# Reshaping a minibinder against a bacterial methyltransferase

The binder covered a patch of a bacterial methyltransferase made up of its N-terminal helix, acidic residues on neighbouring strands, and several loops bearing polar and aromatic side chains. The binder itself was a helical miniprotein of 75 residues. Everything said here about binding comes from computed structures and rankings, with nothing measured.

Target sequence: MTKAEIILWSKLKGKQLNGLKFRRQYGINNYVVDFYCPELRLAIEVDGDVHSYNSRINYDKQRQRDIEALGIKVLRYTNNDVIKNLEGVLNDIITTTSHSPPSQGGDKRKGK

Starting binder: MTEEEYVEEIARGLRAGKRVAVYLAQRAAGLPSSARIMRRIYRAVKAVQYRAESMSPEELRREARRIIELARRLQ

Here is the predicted structure of the unmutated complex.
């Protein structure tokens, strides 16, 4: 794993993030994703995405479409996102994994 | 892309762009995509990645060529 992957894994492993189980290096059809949460069908990708790879944009877009067509949500971060803004990355993941609306101010059964 | 262009781009991906490095290795090998082939290439890339930061550009190119050759044998 890269430094960024090690850092993010240290916060995902052991159900630390909202009690959710994440797996590393998980296979989805012909693709391998860095982290995967089966419960939420959520894939997380961390990559350097340097300018020398711009000619590969169509591959990355098709790859993401293929994964999403299976009902799997994909979140992508750069290595710098993780290294320099870990809390922002974790907050974004938590927002995506949230499955309960704010219940303090509302009863979903009531129309308004 | 030429063979040497594949080697150079894969070598760069061993440090920073693993998704593209895996894809380019499959393309350079001329193989169809399959779960077995892509997982084997991914593992080969990951085996280099933990030490790629300490590798010279020539060492990275050598590993990239090795990965392409490994992929070519995965039919």
């Amino acid at each position: 794993m890269t430094k960024a992957e090690i850092i993010l894994w240290s916060k995902l492993k052991g159900k630390q993030l909202n009690g959710l189980k994440f797996r590393r290096q998980y296979g989805i059809n012909n693709y391998v994703v860095d982290f995967y949460c089966p419960e939420l069908r959520l894939a997380i990708e961390v990559d350097g995405d340097v300018h020398s790879y711009n000619s590969r944009i169509n591959y990355d877009k098709q790859r993401q479409r293929d994964i999403e067509a299976l009902g799997i949500k994909v979140l992508r971060y750069t290595n710098n996102d993780v290294i320099k803004n870990l809390e922002g990355v974790l907050n974004d993941i938590i927002t995506t994994t949230s499955h309960s609306p704010p219940s303090q101010g509302g009863d979903k059964r009531k129309g308004k | 892309m030429t063979e040497e262009e594949y080697v150079e781009e894969i070598a760069r991906g061993l440090r920073a762009g693993k998704r593209v490095a895996v894809y380019l290795a499959q393309r350079a090998a001329g193989l169809p995509s399959s779960a077995r082939i892509m997982r084997r290439i991914y593992r080969a890339v990951k085996a280099v990645q933990y030490r790629a930061e300490s590798m010279s550009p020539e060492e990275l190119r050598r590993e990239a060529r090795r990965i392409i050759e490994l992929a070519r044998r995965l039919q």

In the starting model, binder Lys18 and Arg19 met the target's acidic groups, while the binder's third helix lay along target Asn30, Val32, Gln25 and the N-terminal helix. Each variant was compared with its parent, the best design up to that point.

## 1. G13N

G13N ranked lower than the starting design. Gly13, in the binder's first helix, had only grazed target Tyr53, and the variant could not be placed reliably on the target. A side chain where glycine had none may have crowded this spot.

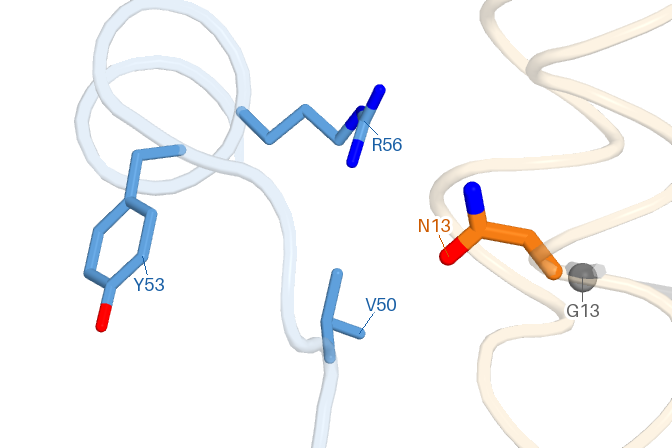
G13N near target Val50, Tyr53 and Arg56, with the old side chain gray, the new one orange and target residues blue. These views use one predicted model apiece and draw its polar contacts as dashes; some don't hold up in repeat predictions, and the text doesn't count them.

## 2. M1H/M38N/Q49R

M1H/M38N/Q49R ranked far lower, and its binding mode was uncertain. Binder Met1 had no lasting contact, but in the third helix Met38 had rested on target Asn30 and Gln49 on target Thr2. Shortening the greasy methionine to a polar asparagine may have cost packing, though no mutation was tested alone.

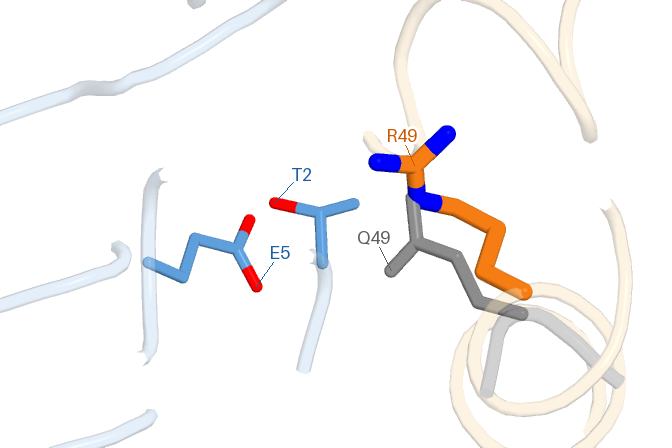
Q49R near target Thr2 and Glu5, with the variant laid onto the earlier design's pose.

## 3. R12V/K18R

R12V/K18R ranked higher and became the parent. Val12, in the binder's first helix, packed against target Tyr53 as arginine had. In the following loop, Lys18 had formed salt bridges with target Glu5 and Asp34, whereas Arg18 paired with target Asp47 and Asp60 and lay against Gly48 and Tyr53.

Binder Arg19 took over target Asp34 and released Asp60, and a backbone hydrogen bond to target Gly48 passed from binder Ala16 to Gly17. Arginine's broad, flat charged group may suit this acidic surface, but the gain belonged to both mutations together.

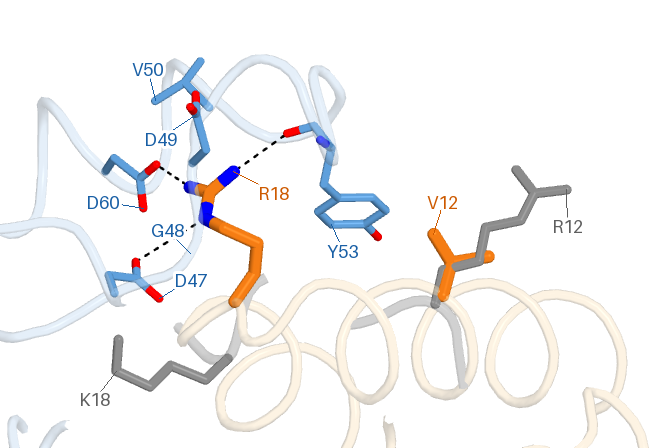
K18R and R12V near target Asp47, Gly48, Tyr53 and Asp60, with the old binder laid onto the new pose.

## 4. S33N

With S33N, the design ranked lower. Ser33, in the loop before the binder's third helix, had hydrogen-bonded to target Asn30 through both backbone and side chain. Asn33 kept the backbone bond and the packing but lost the side-chain bond, and binder Arg39 lost its bond to the target Gln25 backbone. Those losses may explain the drop in this parent.

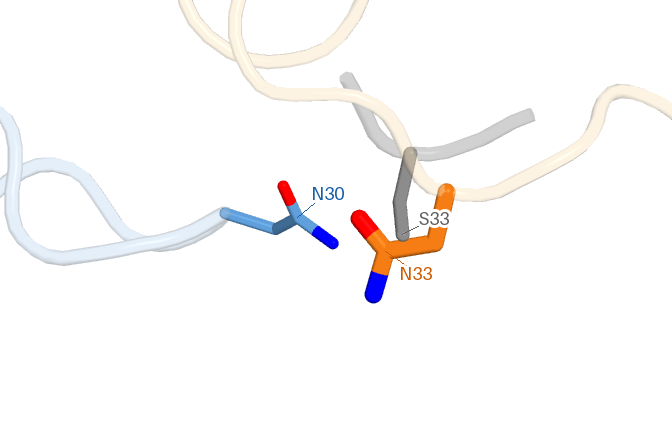
S33N beside target Asn30.

## 5. Y23R/S33N

Y23R/S33N ranked far lower than the parent. Binder Asn33 behaved as before, and Arg39 again let go of the target Gln25 backbone. In the binder's second helix, Arg23 packed on target Tyr59 just as Tyr23 had. Adding Y23R thus deepened the fall here, for reasons the contacts left unclear.

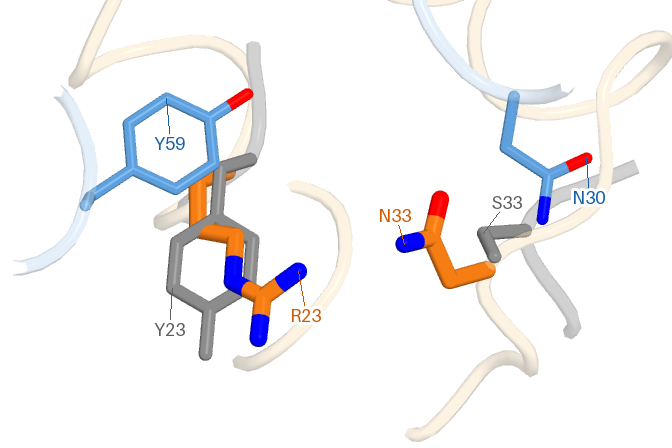
S33N and Y23R with target Asn30 and Tyr59.

## 6. R43L

R43L ranked higher, and this variant became the parent. Both side chains at this position in the binder's third helix only brushed target Gln25. Nearby, binder Arg39 gained packing on target Val32, while binder Ser33 lost its packing on Asn30. Direct contacts explained little. Removing a positive charge one turn from binder Arg39 and Lys46 may have steadied that face of the helix.

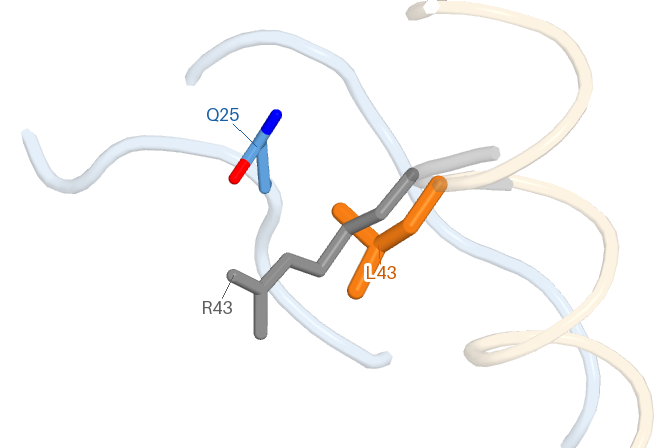
R43L next to target Gln25.

## 7. Y50T

The Y50T variant ranked far lower. Tyr50, late in the binder's third helix, had covered target Thr2, Lys3 and Ile6. Threonine made only a hydrogen bond to the target Met1 backbone. Since this was the sole mutation, the ring's broad contact with the target's N-terminus probably mattered, and a small polar replacement could not supply it.

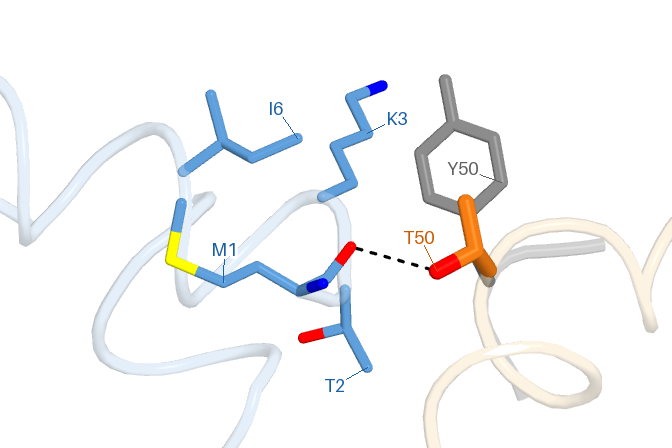
Y50T with target Met1, Thr2, Lys3 and Ile6.

## 8. M38L/R39N/Y50R

M38L/R39N/Y50R ranked far lower and yielded no dependable model of the complex. It altered the binder's third helix where Met38 met target Asn30, where Arg39 reached target Gln25 and Val32, and where Tyr50 covered the target's N-terminus. Losing the ring was a plausible cause, as was the short reach of asparagine, but their effects could not be separated.

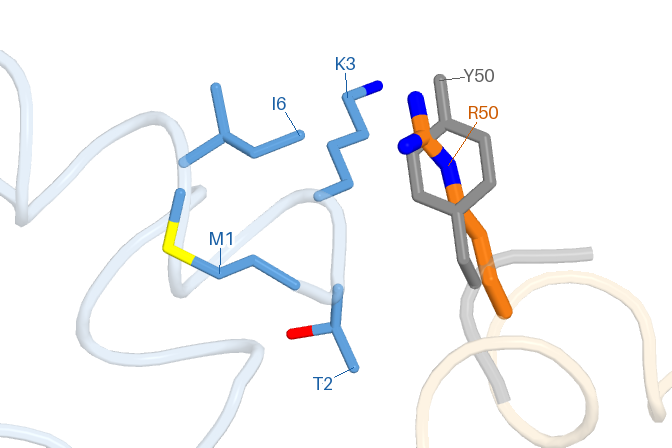
Y50R with target Met1, Thr2, Lys3 and Ile6.

## 9. V12E/R18E/L43R

For V12E/R18E/L43R, the design ranked far lower. Binder Glu12 left target Tyr53 and only skimmed His51. Binder Glu18 found a salt bridge with target Arg56 but gave up arginine's pairing with Asp47 and Asp60, along with its packing. Restoring binder Arg43 also undid the earlier beneficial mutation. Reversing a charge beside the target's aspartates was probably costly, although it was not isolated.

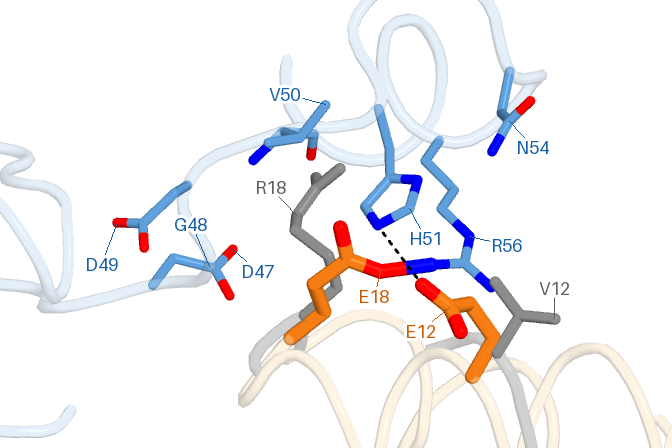
R18E and V12E near target Asp47, Gly48, His51 and Arg56.

## 10. V20M/A35L/Q49F

V20M/A35L/Q49F ranked far lower, with no trustworthy placement on the target. Binder Val20 had packed on target Tyr59, the backbone of binder Ala35 had bonded to target Asn30, and binder Gln49 had scarcely reached target Thr2. Every replacement was larger, so crowding was a possible cause.

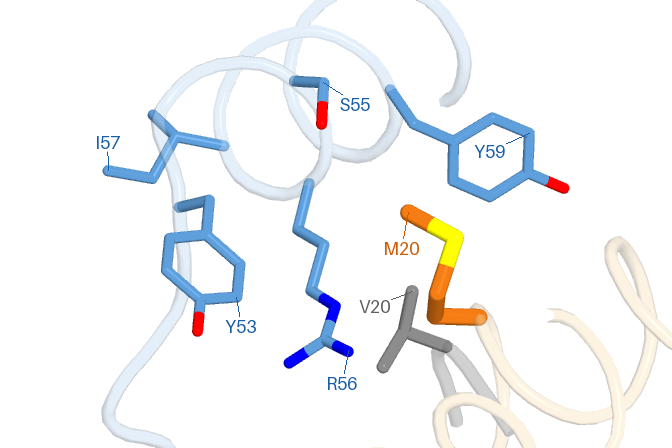
V20M near target Tyr53, Arg56 and Tyr59.

## 11. R19Y/S34Q/Y50W

The combination R19Y/S34Q/Y50W ranked far lower. Arg19, at the start of the binder's second helix, had formed salt bridges with target Asp34, Glu45 and Asp47. Tyr19 hydrogen-bonded to Asp34 and Glu45, but a neutral hydroxyl cannot offset their charge. Binder Trp50, despite its size, packed only on target Thr2, and binder Gln34 stayed as marginal to target Asn30 as serine had been. Weaker contacts at both 19 and 50 probably contributed.

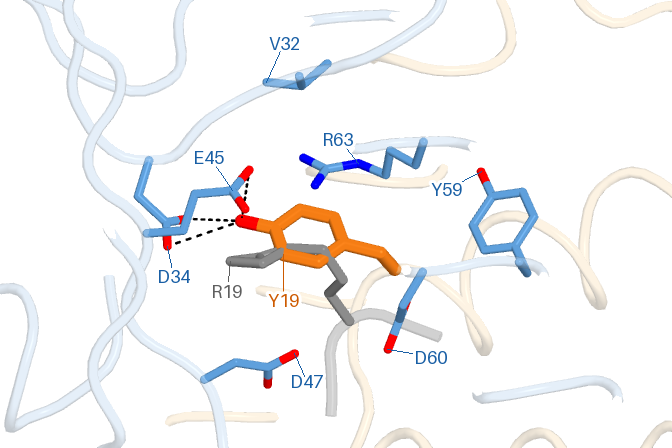
R19Y among target Asp34, Glu45, Asp47 and Arg63.

## 12. Y23R/L31M/S33N

Y23R/L31M/S33N ranked higher and was carried forward as the parent. Binder Ser33 had by now held target Asn30 through its backbone alone, and Asn33 added a side-chain hydrogen bond and packing. Binder Arg23 lost tyrosine's contact with target Tyr59, and neither leucine nor methionine at binder loop position 31 touched the target steadily.

Y23R/S33N had ranked far lower in variant 5. The differences here were L31M and the inherited Leu43, so either or both may have let the loop sit more favorably. A mutation's effect can depend on the sequence around it.

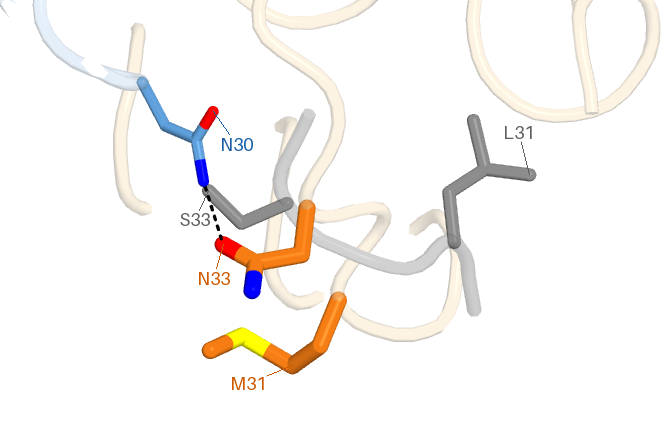
S33N and L31M, with target Asn30.

## 13. E5A/R18Y

E5A/R18Y ranked far lower. Binder position 5 had no steady target contact in either form. Binder Tyr18 exchanged arginine's salt bridge with target Asp47 for hydrogen bonds to Asp34 and Asp47, and the binder shifted on the target. Binder Gly17 lost its bond to target Gly48, and binder Arg19 traded target Asp34 for Asp60. Arg18 therefore seemed to help position its neighbours, though E5A could also have contributed.

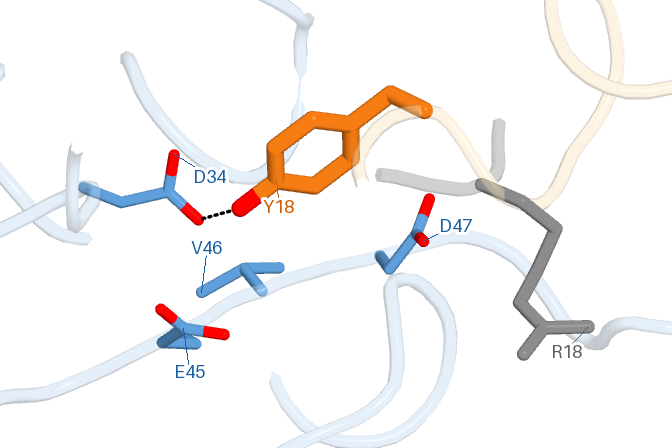
R18Y near target Asp34, Glu45, Val46 and Asp47, with the old binder laid onto the new pose.

## 14. V20L/L43R/A47R

Combining V20L/L43R/A47R gave a design that ranked far lower and could not be positioned with confidence. Binder Val20 and Ala47 had no steady target contacts in this parent, and Leu43 only grazed target Gln25, so lost contacts offered no explanation. Added positive charge on the third helix may have been unfavorable.

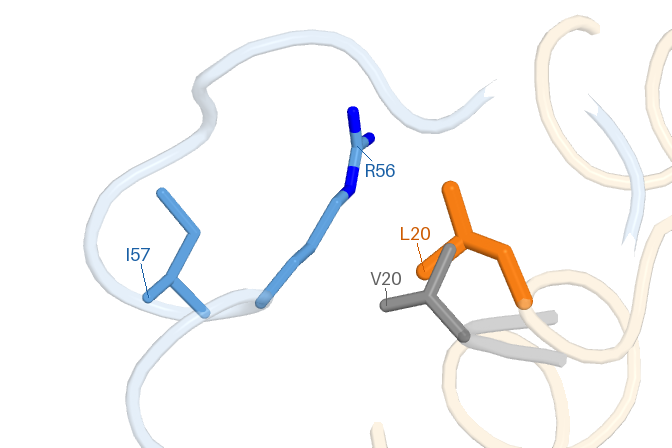
V20L near target Arg56 and Ile57.

## 15. R19W/Y42H/Y50L

R19W/Y42H/Y50L ranked far lower, leaving the arrangement of the complex in doubt. It removed binder Arg19's charge from target Asp34 and Glu45, and the Tyr50 ring from the target's N-terminus. It also replaced Tyr42, in the binder's third helix, which had packed on target Gln25 and Val32 and hydrogen-bonded to Asp34. Histidine may be too short to do both jobs, but any of these mutations could have been responsible.

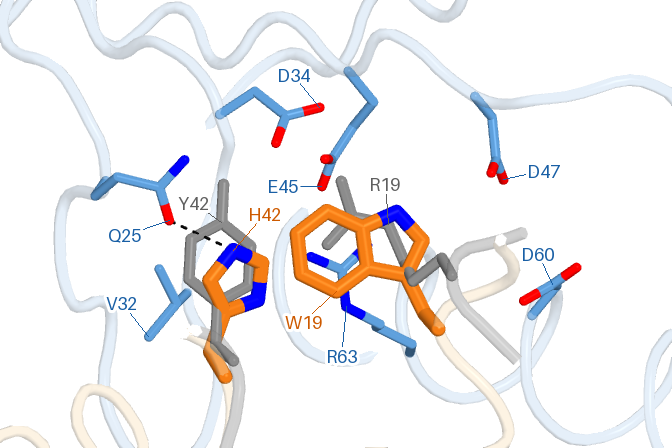
R19W and Y42H with target Gln25, Val32, Asp34, Glu45 and Asp47.

## 16. V12N/R23E/S34G

V12N/R23E/S34G ranked far lower. Each new binder residue gained contact: Asn12 with target Tyr53, Glu23 with target Tyr59 and, by a salt bridge, Arg63, and Gly34 with target Asn30 through its backbone. However, binder Asn33 and Ala35 lost their hydrogen bonds to Asn30. Flexible glycine may have rearranged the loop, at a cost the new contacts did not repay.

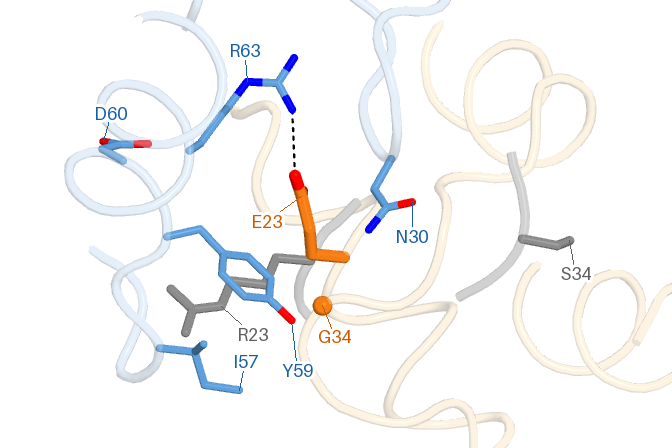
R23E and S34G with target Asn30, Tyr59 and Arg63.

## 17. L24D/N33Q/M38L

The L24D/N33Q/M38L variant ranked far lower and had no reliable binding mode. Binder Asn33 and Met38 had both met target Asn30, and a longer amide or a branched side chain may have fitted poorly there. Binder Leu24 had no steady target contact, but aspartate is a weak helix former and could have unsettled the second helix.

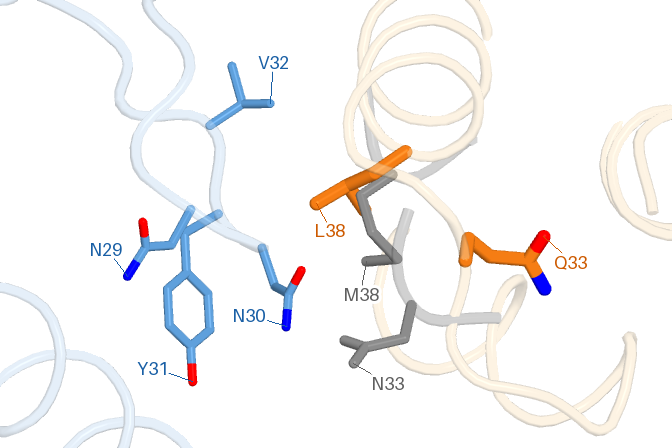
M38L and N33Q near target Asn29, Asn30, Tyr31 and Val32.

## 18. L43K

On its own, L43K ranked far lower, and the model no longer placed the binder convincingly. Binder Leu43 had made only slight contact with target Gln25, so the effect was probably indirect. Together with R43L, this suggested that the position favored a neutral, hydrophobic side chain over a positive one.

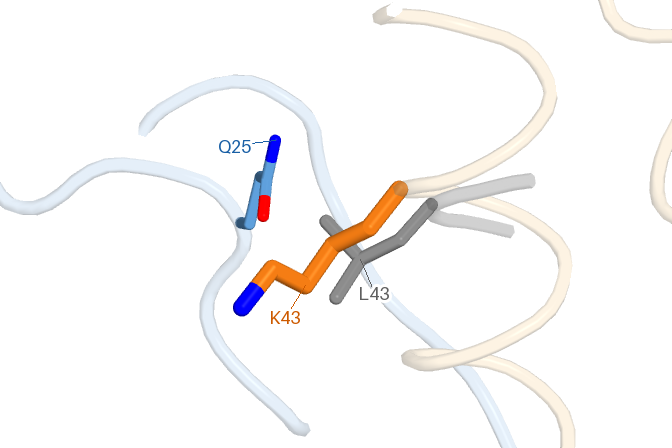
L43K next to target Gln25.

## 19. R23Q/R39F

R23Q/R39F ranked lower than the parent. Binder Gln23 gained packing on target Tyr59, and the binder's first helix picked up contacts with target Tyr53 and Ser55. Binder Phe39 packed on target Gln25 and Val32, but its ring could not donate arginine's hydrogen bond to the Gln25 backbone. Binder Asn33 and Ala35 also lost hydrogen bonds to target Asn30. These polar losses may have outweighed the gains.

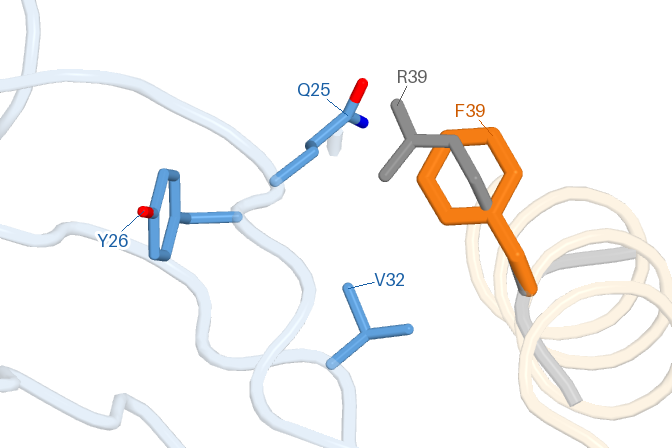
R39F with target Gln25, Tyr26 and Val32.

## The resulting design

The best design overall was variant 12, carrying R12V/K18R/Y23R/L31M/S33N/R43L. It ranked far higher than the start, and its interface was predicted with confidence.

Final binder: MTEEEYVEEIAVGLRAGRRVAVRLAQRAAGMPNSARIMRRIYLAVKAVQYRAESMSPEELRREARRIIELARRLQ

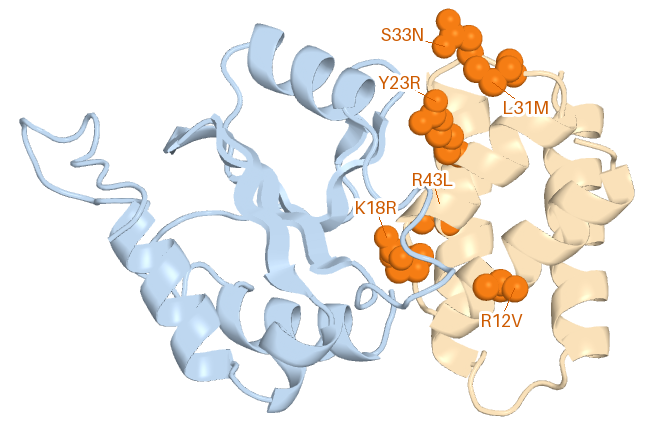
The whole final complex, with the target pale blue, the binder pale orange and side chains that differ from the start as orange spheres.

## What this target wants from a binder

The predictions favored positive charge facing the target's acidic cluster. Binder Arg18 paired with target Asp47, Arg19 with Asp34 and Glu45, and Lys46 with Glu5 and Asp34, while the binder Gly17 backbone bonded to target Gly48. Variants with an aromatic residue at 18 or 19, or an acidic one at 18, all ranked far lower, though each carried other mutations.

Along the binder's third helix, the models favored Tyr50 over target Thr2, Lys3 and Ile6, the contact best supported by a single mutation. Binder Tyr42 and Arg39 combined packing around target Gln25 and Val32 with hydrogen bonding, and binder Glu53 paired with target Lys3. Target Asn30 was held by binder Met38, the Ala35 backbone and Asn33, whose value depended on its sequence background.

The predictions favored leucine at binder position 43 and keeping glycine at 13, although both lay at the margin of the interface. They argued against positive charge at 43, a small side chain at 50, and giving up the hydrogen bonds to target Asn30 in exchange for new contacts elsewhere.